Biochemist: The target is a putative serine/threonine protein kinase from Aquificaceae.

Its sequence is: MRFEEFKSSLENLEKIGEGWRGIVYKAVYNSKQVAVKVAKSPEKEHAIRKEAEILNALKGNHNFPQILVVGEDFFVYEYVEGTPFEKLNLTQKEKLLVYSKLLDIAYYLDSIGISRDEFHDLRKNLLIKSDGNLCLMDFDRATFGKGHNLTQFLQLLRREGLITHEEAISLGKEYRKEPKKTYLHLKTLLERLVQEAT

The starting binder is a nanobody, numbered sequentially along its chain: QVQLQESGGGLVQAGGSLRLSCAASGTISSIKYMGWYRQAPGKEREFVAAIESNGKLHYADSVKGRFTISRDNAKNTVYLQMNSLKPEDTAVYYCAVEVYNAEYGVDQEYWGQGTQVTVSS

Backbone model:
């Protein structure tokens, strides 16, 4: 099914963005607020379908956009209401709690073989929902394959001054050898830092 | 808001070279790609080349081996080195950048005003 055929199932269609690969609309579908990403041109359709396949693999985990419909040149996902992490004035303790949840997201993606590019710079792409849960947005550059998301997350921790450059290198090497052990170590580290923050 | 300024266009003989520049300014902390499109008179705008924030390069088949895209991250400037120019390369060249718009959670492209490239026979 193509977007031109599917379009009649949508109410209140409003264009909210247009990027290199596609146009994004906000709309109502089956009484739900949705986003619809449509390929900008025929040569972009493959990239749109790849992004939809990635989101389909993430279905059921509400730390990610929930895909509803996949077409030939478009896909539909539930609209995510939330505040970008970069727009929040969080205390150090609140930031550390977000980083602890983000560690879980990074490890999950690595565990299911999804690589999301630029995981070290997510301030705009990480939404804090009204219930306090996270949603990681923007999978247009994601790929299937051996994931190194947690290694990129270590660079975020280094830039925040939570680990040293040497520690980031050592933990990255250890992660490649013993992923689960390293993940659990980092979880414990972040939990300790949360307790030490006032 | 992103502002784009192209430069480096002009008239050149076939077989010659030009280097286009596009400087981005404004709210540019998270540019996902920078690239070039062109539009010849009476034709649709077509993709030329792009460089992604992770360094990945894209070229249209018609320019592969003749054009080279590069970026200076410190200056937020993208360059297009155009060699072995042909009359068919005559067009207005537009700079484009993609930025993530956090307000709507979507990508947004910004476009320059364009710079004319004319390749004489």
């Amino acid at each position: 099914m193509r977007f031109e055929e599917f379009k009649s199932s949508l109410e209140n269609l409003e264009k909210i963005g247009e990027g290199w690969r596609g146009i994004v609309y906000k709309a109502v579908y089956n009484s739900k607020q949705v986003a619809v990403k449509v390929a900008k041109s025929p040569e972009k359709e493959h990239a749109i379908r790849k992004e939809a396949e990635i989101l389909n693999a993430l279905k059921g985990n509400h730390n990610f956009p929930q895909i509803l419909v996949v077409g030939e040149d478009f896909f539909v996902y539930e609209y995510v209401e939330g505040t970008p992490f970069e727009k929040l004035n969080l205390t150090q303790k609140e930031k550390l709690l977000v980083y602890s949840k983000l560690l879980d997201i990074a490890y999950y993606l690595d565990s299911i073989g999804i690589s999301r590019d630029e995981f070290h710079d997510l301030r705009k792409n990480l939404l804090i929902k009204s219930d306090g849960n996270l949603c990681l947005m923007d999978f247009d550059r994601a790929t299937f394959g051996k994931g190194h998301n947690l290694t990129q997350f270590l660079q975020l921790l280094r830039r925040e001054g939570l680990i040293t450059h040497e520690e980031a290198i050592s933990l990255g090497k250890e992660y490649r050898k013993e992923p689960k052990k390293t993940y659990l170590h980092l979880k414990t580290l972040l939990e300790r830092l949360v307790q030490e923050a006032t | 808001q992103v502002q784009l300024q192209e430069s480096g266009g002009g008239l050149v003989q076939a077989g010659g070279s030009l280097r286009l520049s596009c400087a981005a300014s404004g709210t540019i902390s998270s540019i996902k790609y920078m690239g070039w499109y062109r539009q010849a008179p009476g034709k649709e705008r077509e993709f030329v080349a792009a460089i992604e924030s992770n360094g990945k390069l894209h070229y249209a088949d018609s320019v592969k081996g003749r054009f080279t895209i590069s970026r200076d991250n410190a200056k937020n400037t993208v360059y297009l080195q155009m060699n072995s120019l042909k009359p068919e390369d005559t067009a207005v060249y537009y700079c484009a950048v993609e930025v993530y718009n956090a307000e709507y959670g979507v990508d947004q492209e910004y476009w320059g005003q364009g710079t004319q490239v004319t390749v004489s026979s």

What is the site like?

Structural biologist: It spans strands, loops and helices of the kinase, mixing hydrophobic residues such as Ile16, Trp20 and Met137 with charged ones such as Lys124, Asp138, Asp140 and Arg141. All structures and binding effects here are inferred by computation, not observed.

Biochemist: Each mutant is compared with the template, the best nanobody so far. What does lysine in place of Asn54, in CDR2, do?

Structural biologist: Asn54 hydrogen-bonds to the target's Asp117. The substitution is predicted to be neutral, so the template stays. Lysine forms a salt bridge with that aspartate, perhaps just trading one polar contact for another.

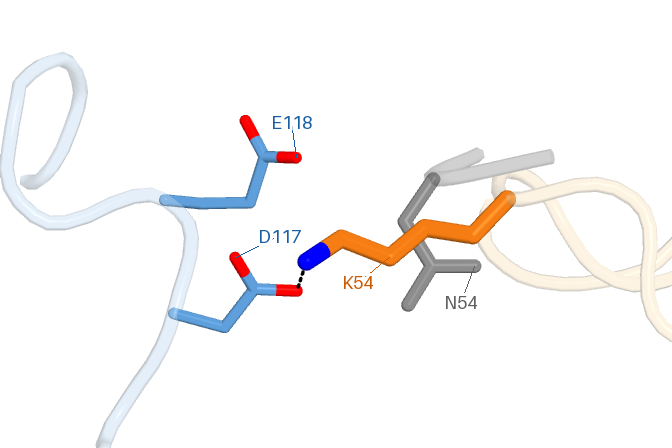
Lysine (orange) in place of the binder's Asn54 (gray), with target Asp117 and Glu118 (blue). The close-ups each come from a single predicted structure, whose polar contacts are dashed; the text goes by what most predictions agree on, which may be fewer bonds.

Biochemist: And tyrosine in place of Ser53?

Structural biologist: This CDR2 serine hydrogen-bonds to the target's Glu118. The mutant is predicted to bind worse and is dropped. It cannot be placed reliably, but a ring may be too bulky here.

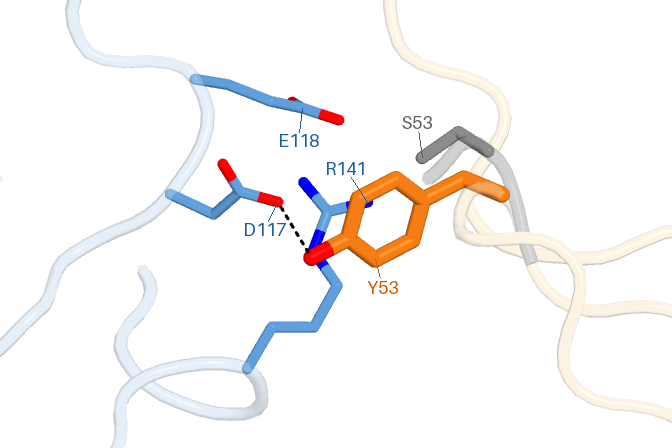
Tyrosine in place of Ser53, with target Asp117, Glu118 and Arg141.

Biochemist: In CDR1, what about tyrosine in place of Lys32?

Structural biologist: Lys32 forms salt bridges with the target's Asp138 and Asp140, and a backbone hydrogen bond with its Arg141. Tyrosine is predicted to be highly damaging. No dependable arrangement emerges, plausibly because those aspartates lose their positive partner.

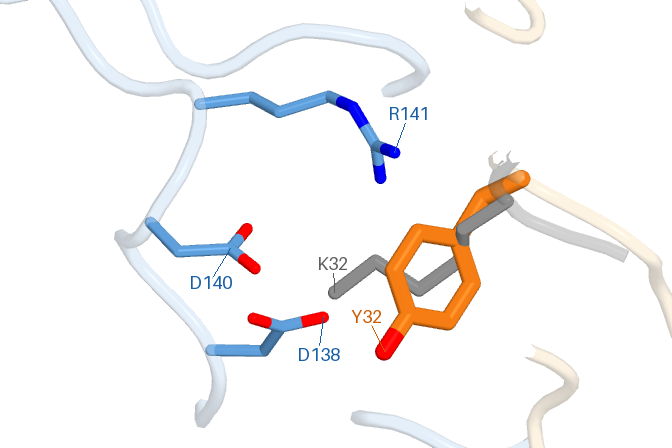
Tyrosine in place of Lys32, overlaid on the template's pose, with target Asp138, Asp140 and Arg141.

Biochemist: And aspartate in place of Lys32?

Structural biologist: That reverses the charge facing the same acidic pair, and the mutant is predicted to bind far worse. Its geometry is uncertain, though repulsion between carboxylates is a likely cause.

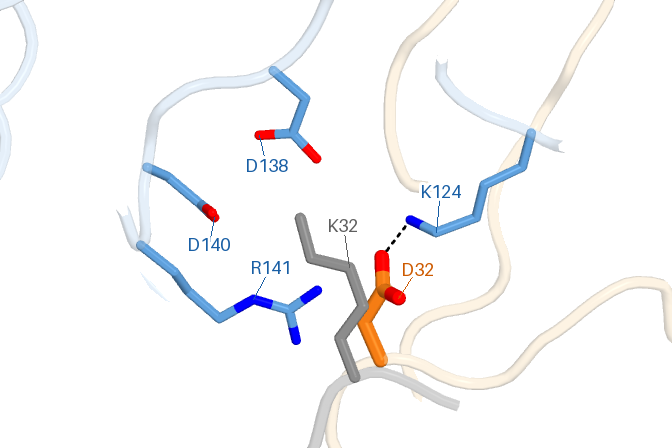
Aspartate in place of Lys32, with target Lys124, Asp138, Asp140 and Arg141.

Biochemist: What about arginine in place of Lys32, with threonine in place of Asn54?

Structural biologist: Both original residues contact target aspartates. The pair is predicted to be strongly deleterious, leaving no trustworthy contacts to inspect. Positive charge alone may not suffice at position 32, but threonine could share the blame.

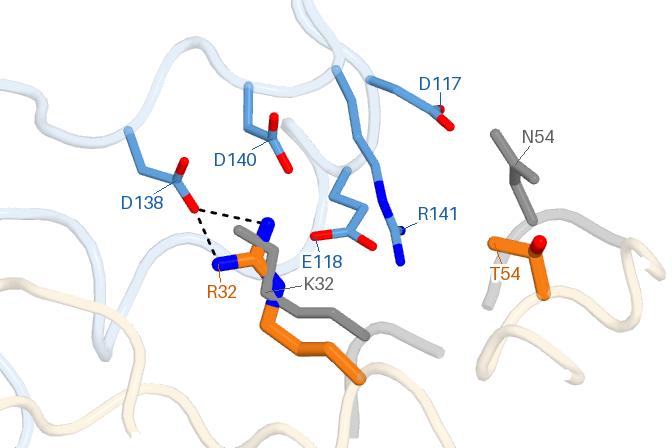
Arginine in place of Lys32 and threonine in place of Asn54, with target Asp117, Asp138 and Asp140.

Biochemist: How does tyrosine in place of Glu52 fare?

Structural biologist: This CDR2 glutamate pairs with the target's Arg141. The mutant is predicted to bind far worse, so the starting design remains the template. Its placement is unresolved; lost charge and added bulk could both matter.

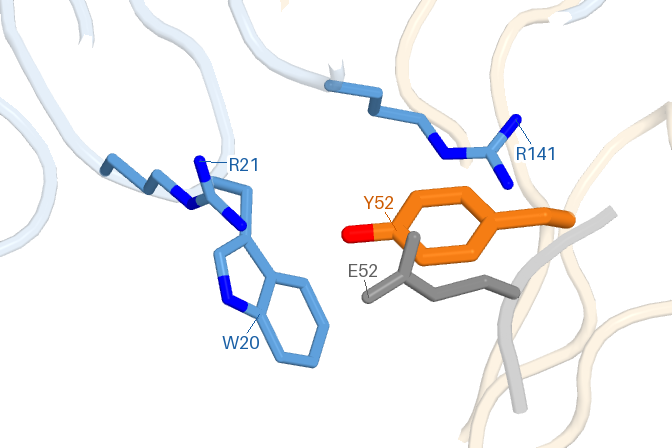
Tyrosine in place of Glu52, with target Trp20, Arg21 and Arg141.

Biochemist: In CDR3, what about tryptophan in place of Tyr100?

Structural biologist: Tyr100 rests against the target's Lys124, Asn125 and Asp138. The modelled interface improves, and this mutant becomes the template. Tryptophan keeps those contacts, reaches the target's Met137 and hydrogen-bonds to the Lys124 backbone. The larger indole probably covers this surface better while supplying a well-placed donor.

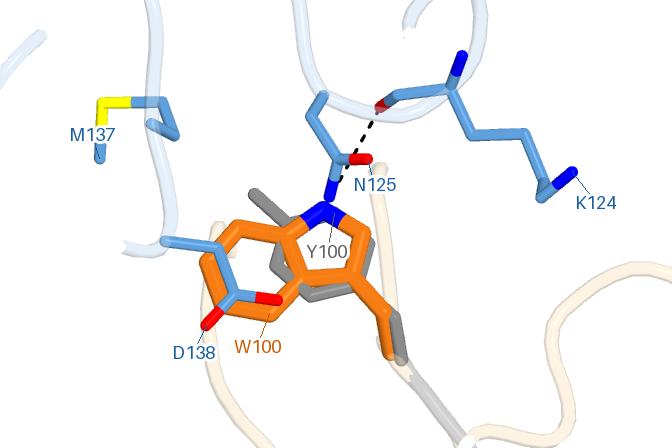
Tryptophan in place of Tyr100, with target Lys124, Asn125, Met137 and Asp138.

Biochemist: And valine in place of Ser53?

Structural biologist: The serine now hydrogen-bonds to the target's Glu118 and Arg141. Valine is predicted to be deleterious and is not kept. It only grazes both residues. Together with the tyrosine result, this suggests a need for something small and polar.

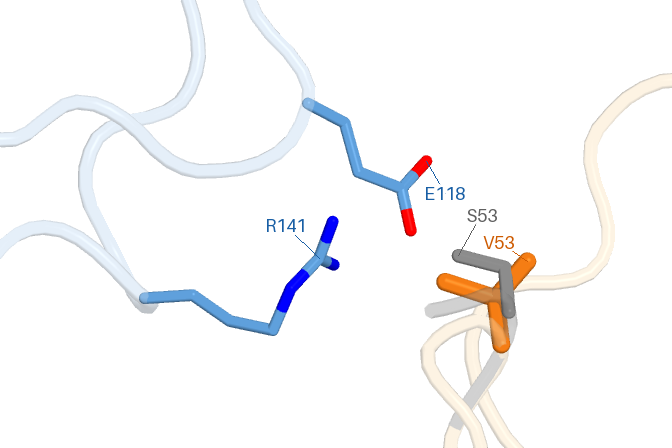
Valine in place of Ser53, with target Glu118 and Arg141.

Biochemist: What of glycine in place of Ala96, plus leucine in place of Gln108?

Structural biologist: In CDR3, Ala96 has no lasting target contact, and Gln108 only brushes the target's Ile16, Gly17 and Glu18. The mutant is predicted to bind far worse and is set aside. It has no reliable pose, and the original contacts don't explain the loss.

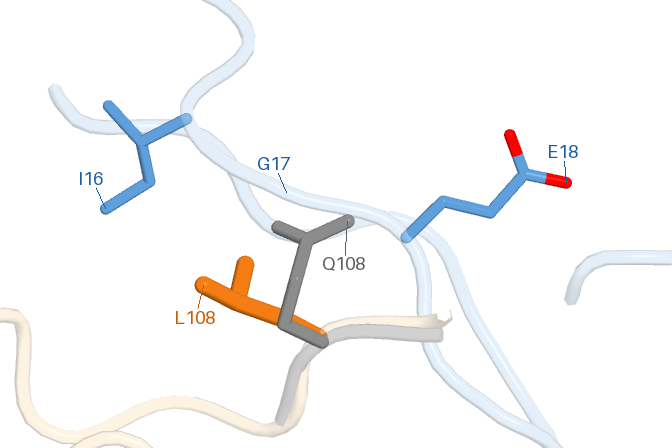
Leucine in place of Gln108, with target Ile16, Gly17 and Glu18.

Biochemist: What happens with phenylalanine in place of Trp100?

Structural biologist: Trp100 touches the target's Lys124, Asn125, Met137 and Asp138. The modelled interface deteriorates sharply, so tryptophan stays. Phenylalanine retains the other contacts but loses both packing and hydrogen bonding at Lys124. Tyrosine and tryptophan both reach that residue, so engaging it probably matters.

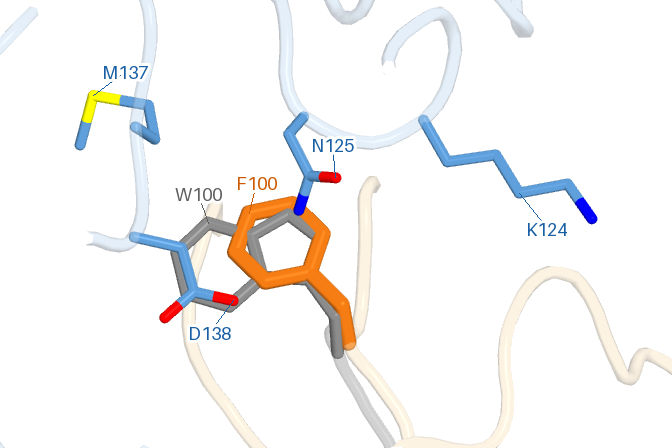
Phenylalanine in place of Trp100, with target Lys124, Asn125, Met137 and Asp138.

Biochemist: And lysine in place of Gly105, with glycine in place of Asp107?

Structural biologist: Both sit in CDR3. Gly105 skims the target's Tyr77 and Met137. Asp107 shares a backbone hydrogen bond with the target's Glu18, pairs with its Lys37 and lies near its Asp138 and Asp140. The combination is predicted to be advantageous and becomes the template. Lys105 meets the target's Leu127, while Gly107 preserves the backbone bond. Relief of acidic repulsion may outweigh the lost salt bridge, though this mutant cannot separate the substitutions.

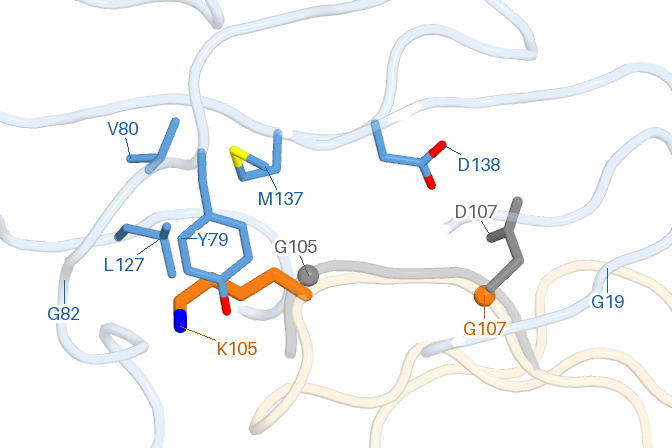
Lysine in place of Gly105 and glycine in place of Asp107, with target Leu127, Met137 and Asp138.

Biochemist: What about glutamate in place of Ser30, with histidine in place of Trp100?

Structural biologist: Ser30, in CDR1, leans on the target's Lys124, as Trp100 does. This pair is predicted to be severely damaging and is dropped. Histidine keeps the Lys124 contacts, including the hydrogen bond, but loses the target's Asn125, Met137 and Asp138. Glu30 brings negative charge near the target's Glu118. Either reduced packing or repulsion could be responsible.

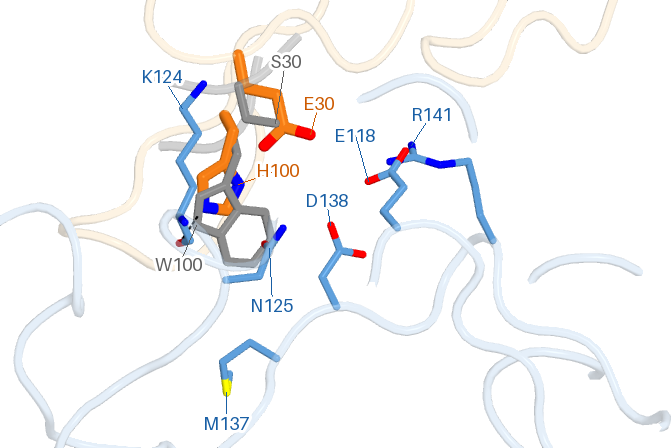
Glutamate in place of Ser30 and histidine in place of Trp100, with target Glu118, Lys124 and Met137.

Biochemist: How does arginine in place of Asn54 fare?

Structural biologist: Asn54 now has only glancing contact with the target's Asp117, Glu118 and Arg141. Arginine is predicted to be tolerated without clear gain, leaving the template unchanged. It forms a salt bridge with Asp117 and hydrogen-bonds to the Arg141 backbone. As with lysine, the cost of shedding water may cancel the attraction.

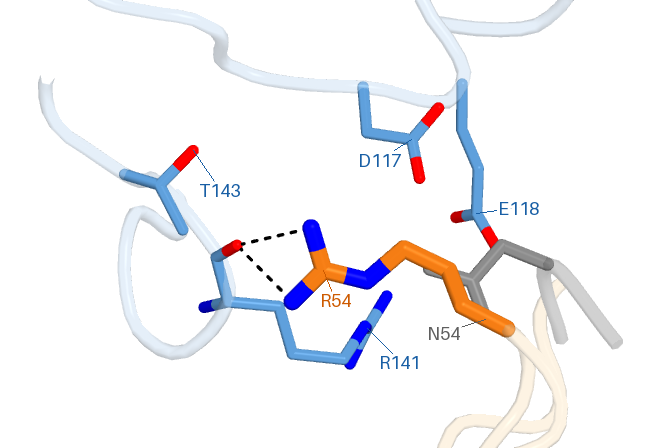
Arginine in place of Asn54, with target Asp117, Glu118, Arg141 and Thr143.

Biochemist: And glutamine in place of Ala102, with leucine in place of Tyr104?

Structural biologist: These CDR3 residues touch the target's Pro84 and Ile16, respectively. The mutant is predicted to bind better and takes over as template. Gln102 keeps the Pro84 contact, reaches the target's Lys87 and Lys124, and hydrogen-bonds to its Glu86. The binder's Glu103 gains a salt bridge with Lys87, while Leu104 makes little contact. The added polar contacts may explain the gain, but neither substitution is tested alone.

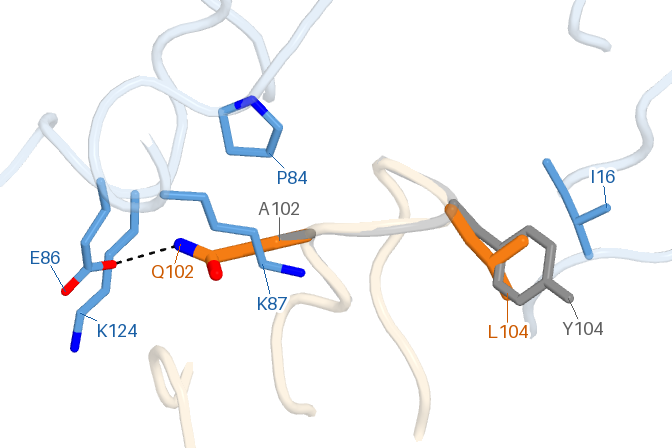
Glutamine in place of Ala102 and leucine in place of Tyr104, with target Ile16, Pro84, Glu86 and Lys87.

Biochemist: What of proline in place of Lys32, with threonine in place of Ser53?

Structural biologist: Lys32 still bridges the target's Asp138 and Asp140, and Ser53 bonds to its Glu118 and Arg141. The mutant is predicted to bind far worse and is discarded. No convincing pose emerges. Proline removes the charge and may distort CDR1, although threonine could also contribute.

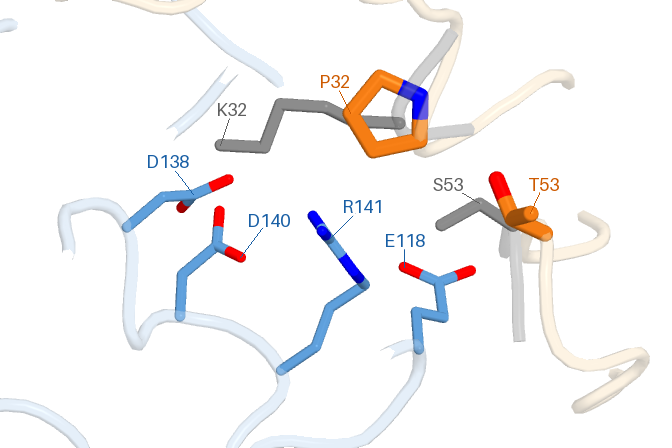
Proline in place of Lys32 and threonine in place of Ser53, overlaid on the template's pose, with target Glu118, Asp138, Asp140 and Arg141.

Biochemist: What does glycine in place of Lys105 do?

Structural biologist: Lys105 lies against the target's Leu127. Restoring glycine is predicted to be beneficial and is carried forward. It scarcely meets the target's Tyr77 and Met137, but contacts shift elsewhere: for example, the binder's Glu103 gains the target's Pro84, while the binder's Tyr37 loses a hydrogen bond to the target's Trp20. Glycine may let the loop settle better. This suggests that the earlier paired gain comes from replacing Asp107, although the template has since changed.

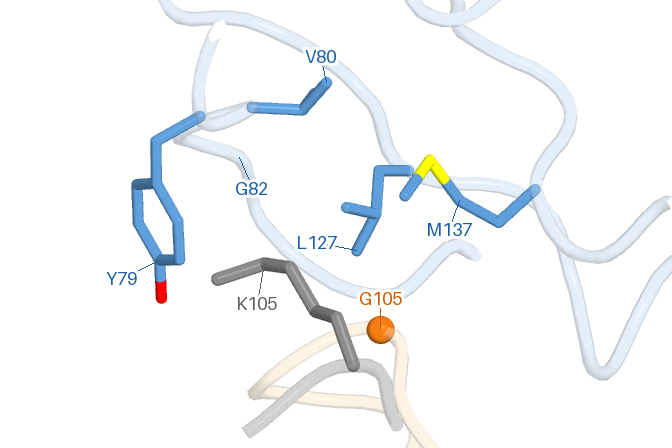
Glycine in place of Lys105, with target Tyr79, Leu127 and Met137.

Biochemist: And methionine in place of Glu109?

Structural biologist: This CDR3 glutamate pairs with the target's Lys40 and bonds backbone to backbone with its Glu18, despite their like charges. The modelled interface deteriorates, so glutamate stays. Methionine keeps the backbone bond and touches the target's Glu18 and Gly19, which apparently fails to repay the lost salt bridge.

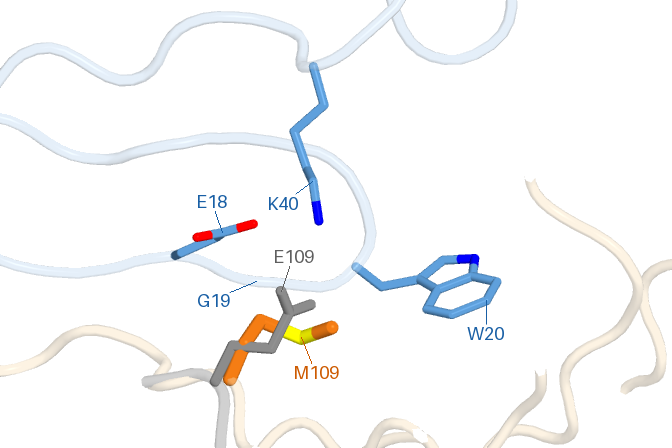
Methionine in place of Glu109, with target Glu18, Gly19, Trp20 and Lys40.

Biochemist: Which design comes out best?

Structural biologist: The current template, which is predicted to bind far better than the start. It has tryptophan in place of Tyr100, glutamine in place of Ala102, leucine in place of Tyr104 and glycine in place of Asp107.

Its sequence is: QVQLQESGGGLVQAGGSLRLSCAASGTISSIKYMGWYRQAPGKEREFVAAIESNGKLHYADSVKGRFTISRDNAKNTVYLQMNSLKPEDTAVYYCAVEVWNQELGVGQEYWGQGTQVTVSS

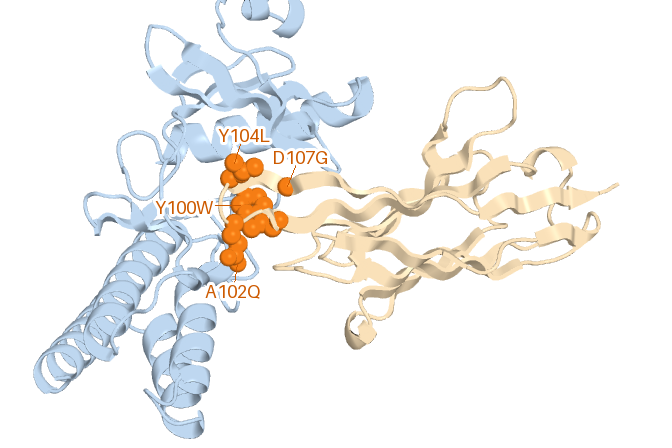
The final complex, with the target pale blue, the binder pale orange and side chains that differ from the start as orange spheres.

Biochemist: So what does this target want from a binder?

Structural biologist: The predictions favor lysine at binder position 32, facing the target's Asp138 and Asp140, and a large aromatic donor at 100, spanning its Lys124 and Met137. They favor a small polar residue at 53 for the target's Glu118 and Arg141, and glutamates at 52 and 109, which in the final model pair with its Arg21 and Lys40. That model also surrounds the target's Trp20 with the binder's Tyr33, Phe47, Ala50 and His58, although these are never varied.

In the binder's CDR3, the predictions prefer Gln102 together with Leu104, and glycine at 105 and probably 107. Positive charge at 54 brings no clear predicted gain. They argue against replacing Lys32, putting bulky or hydrophobic groups at 53, shrinking the ring at 100, removing the charges at 52 and 109 and, more tentatively, leaving an acid at 107 beside the target's aspartates.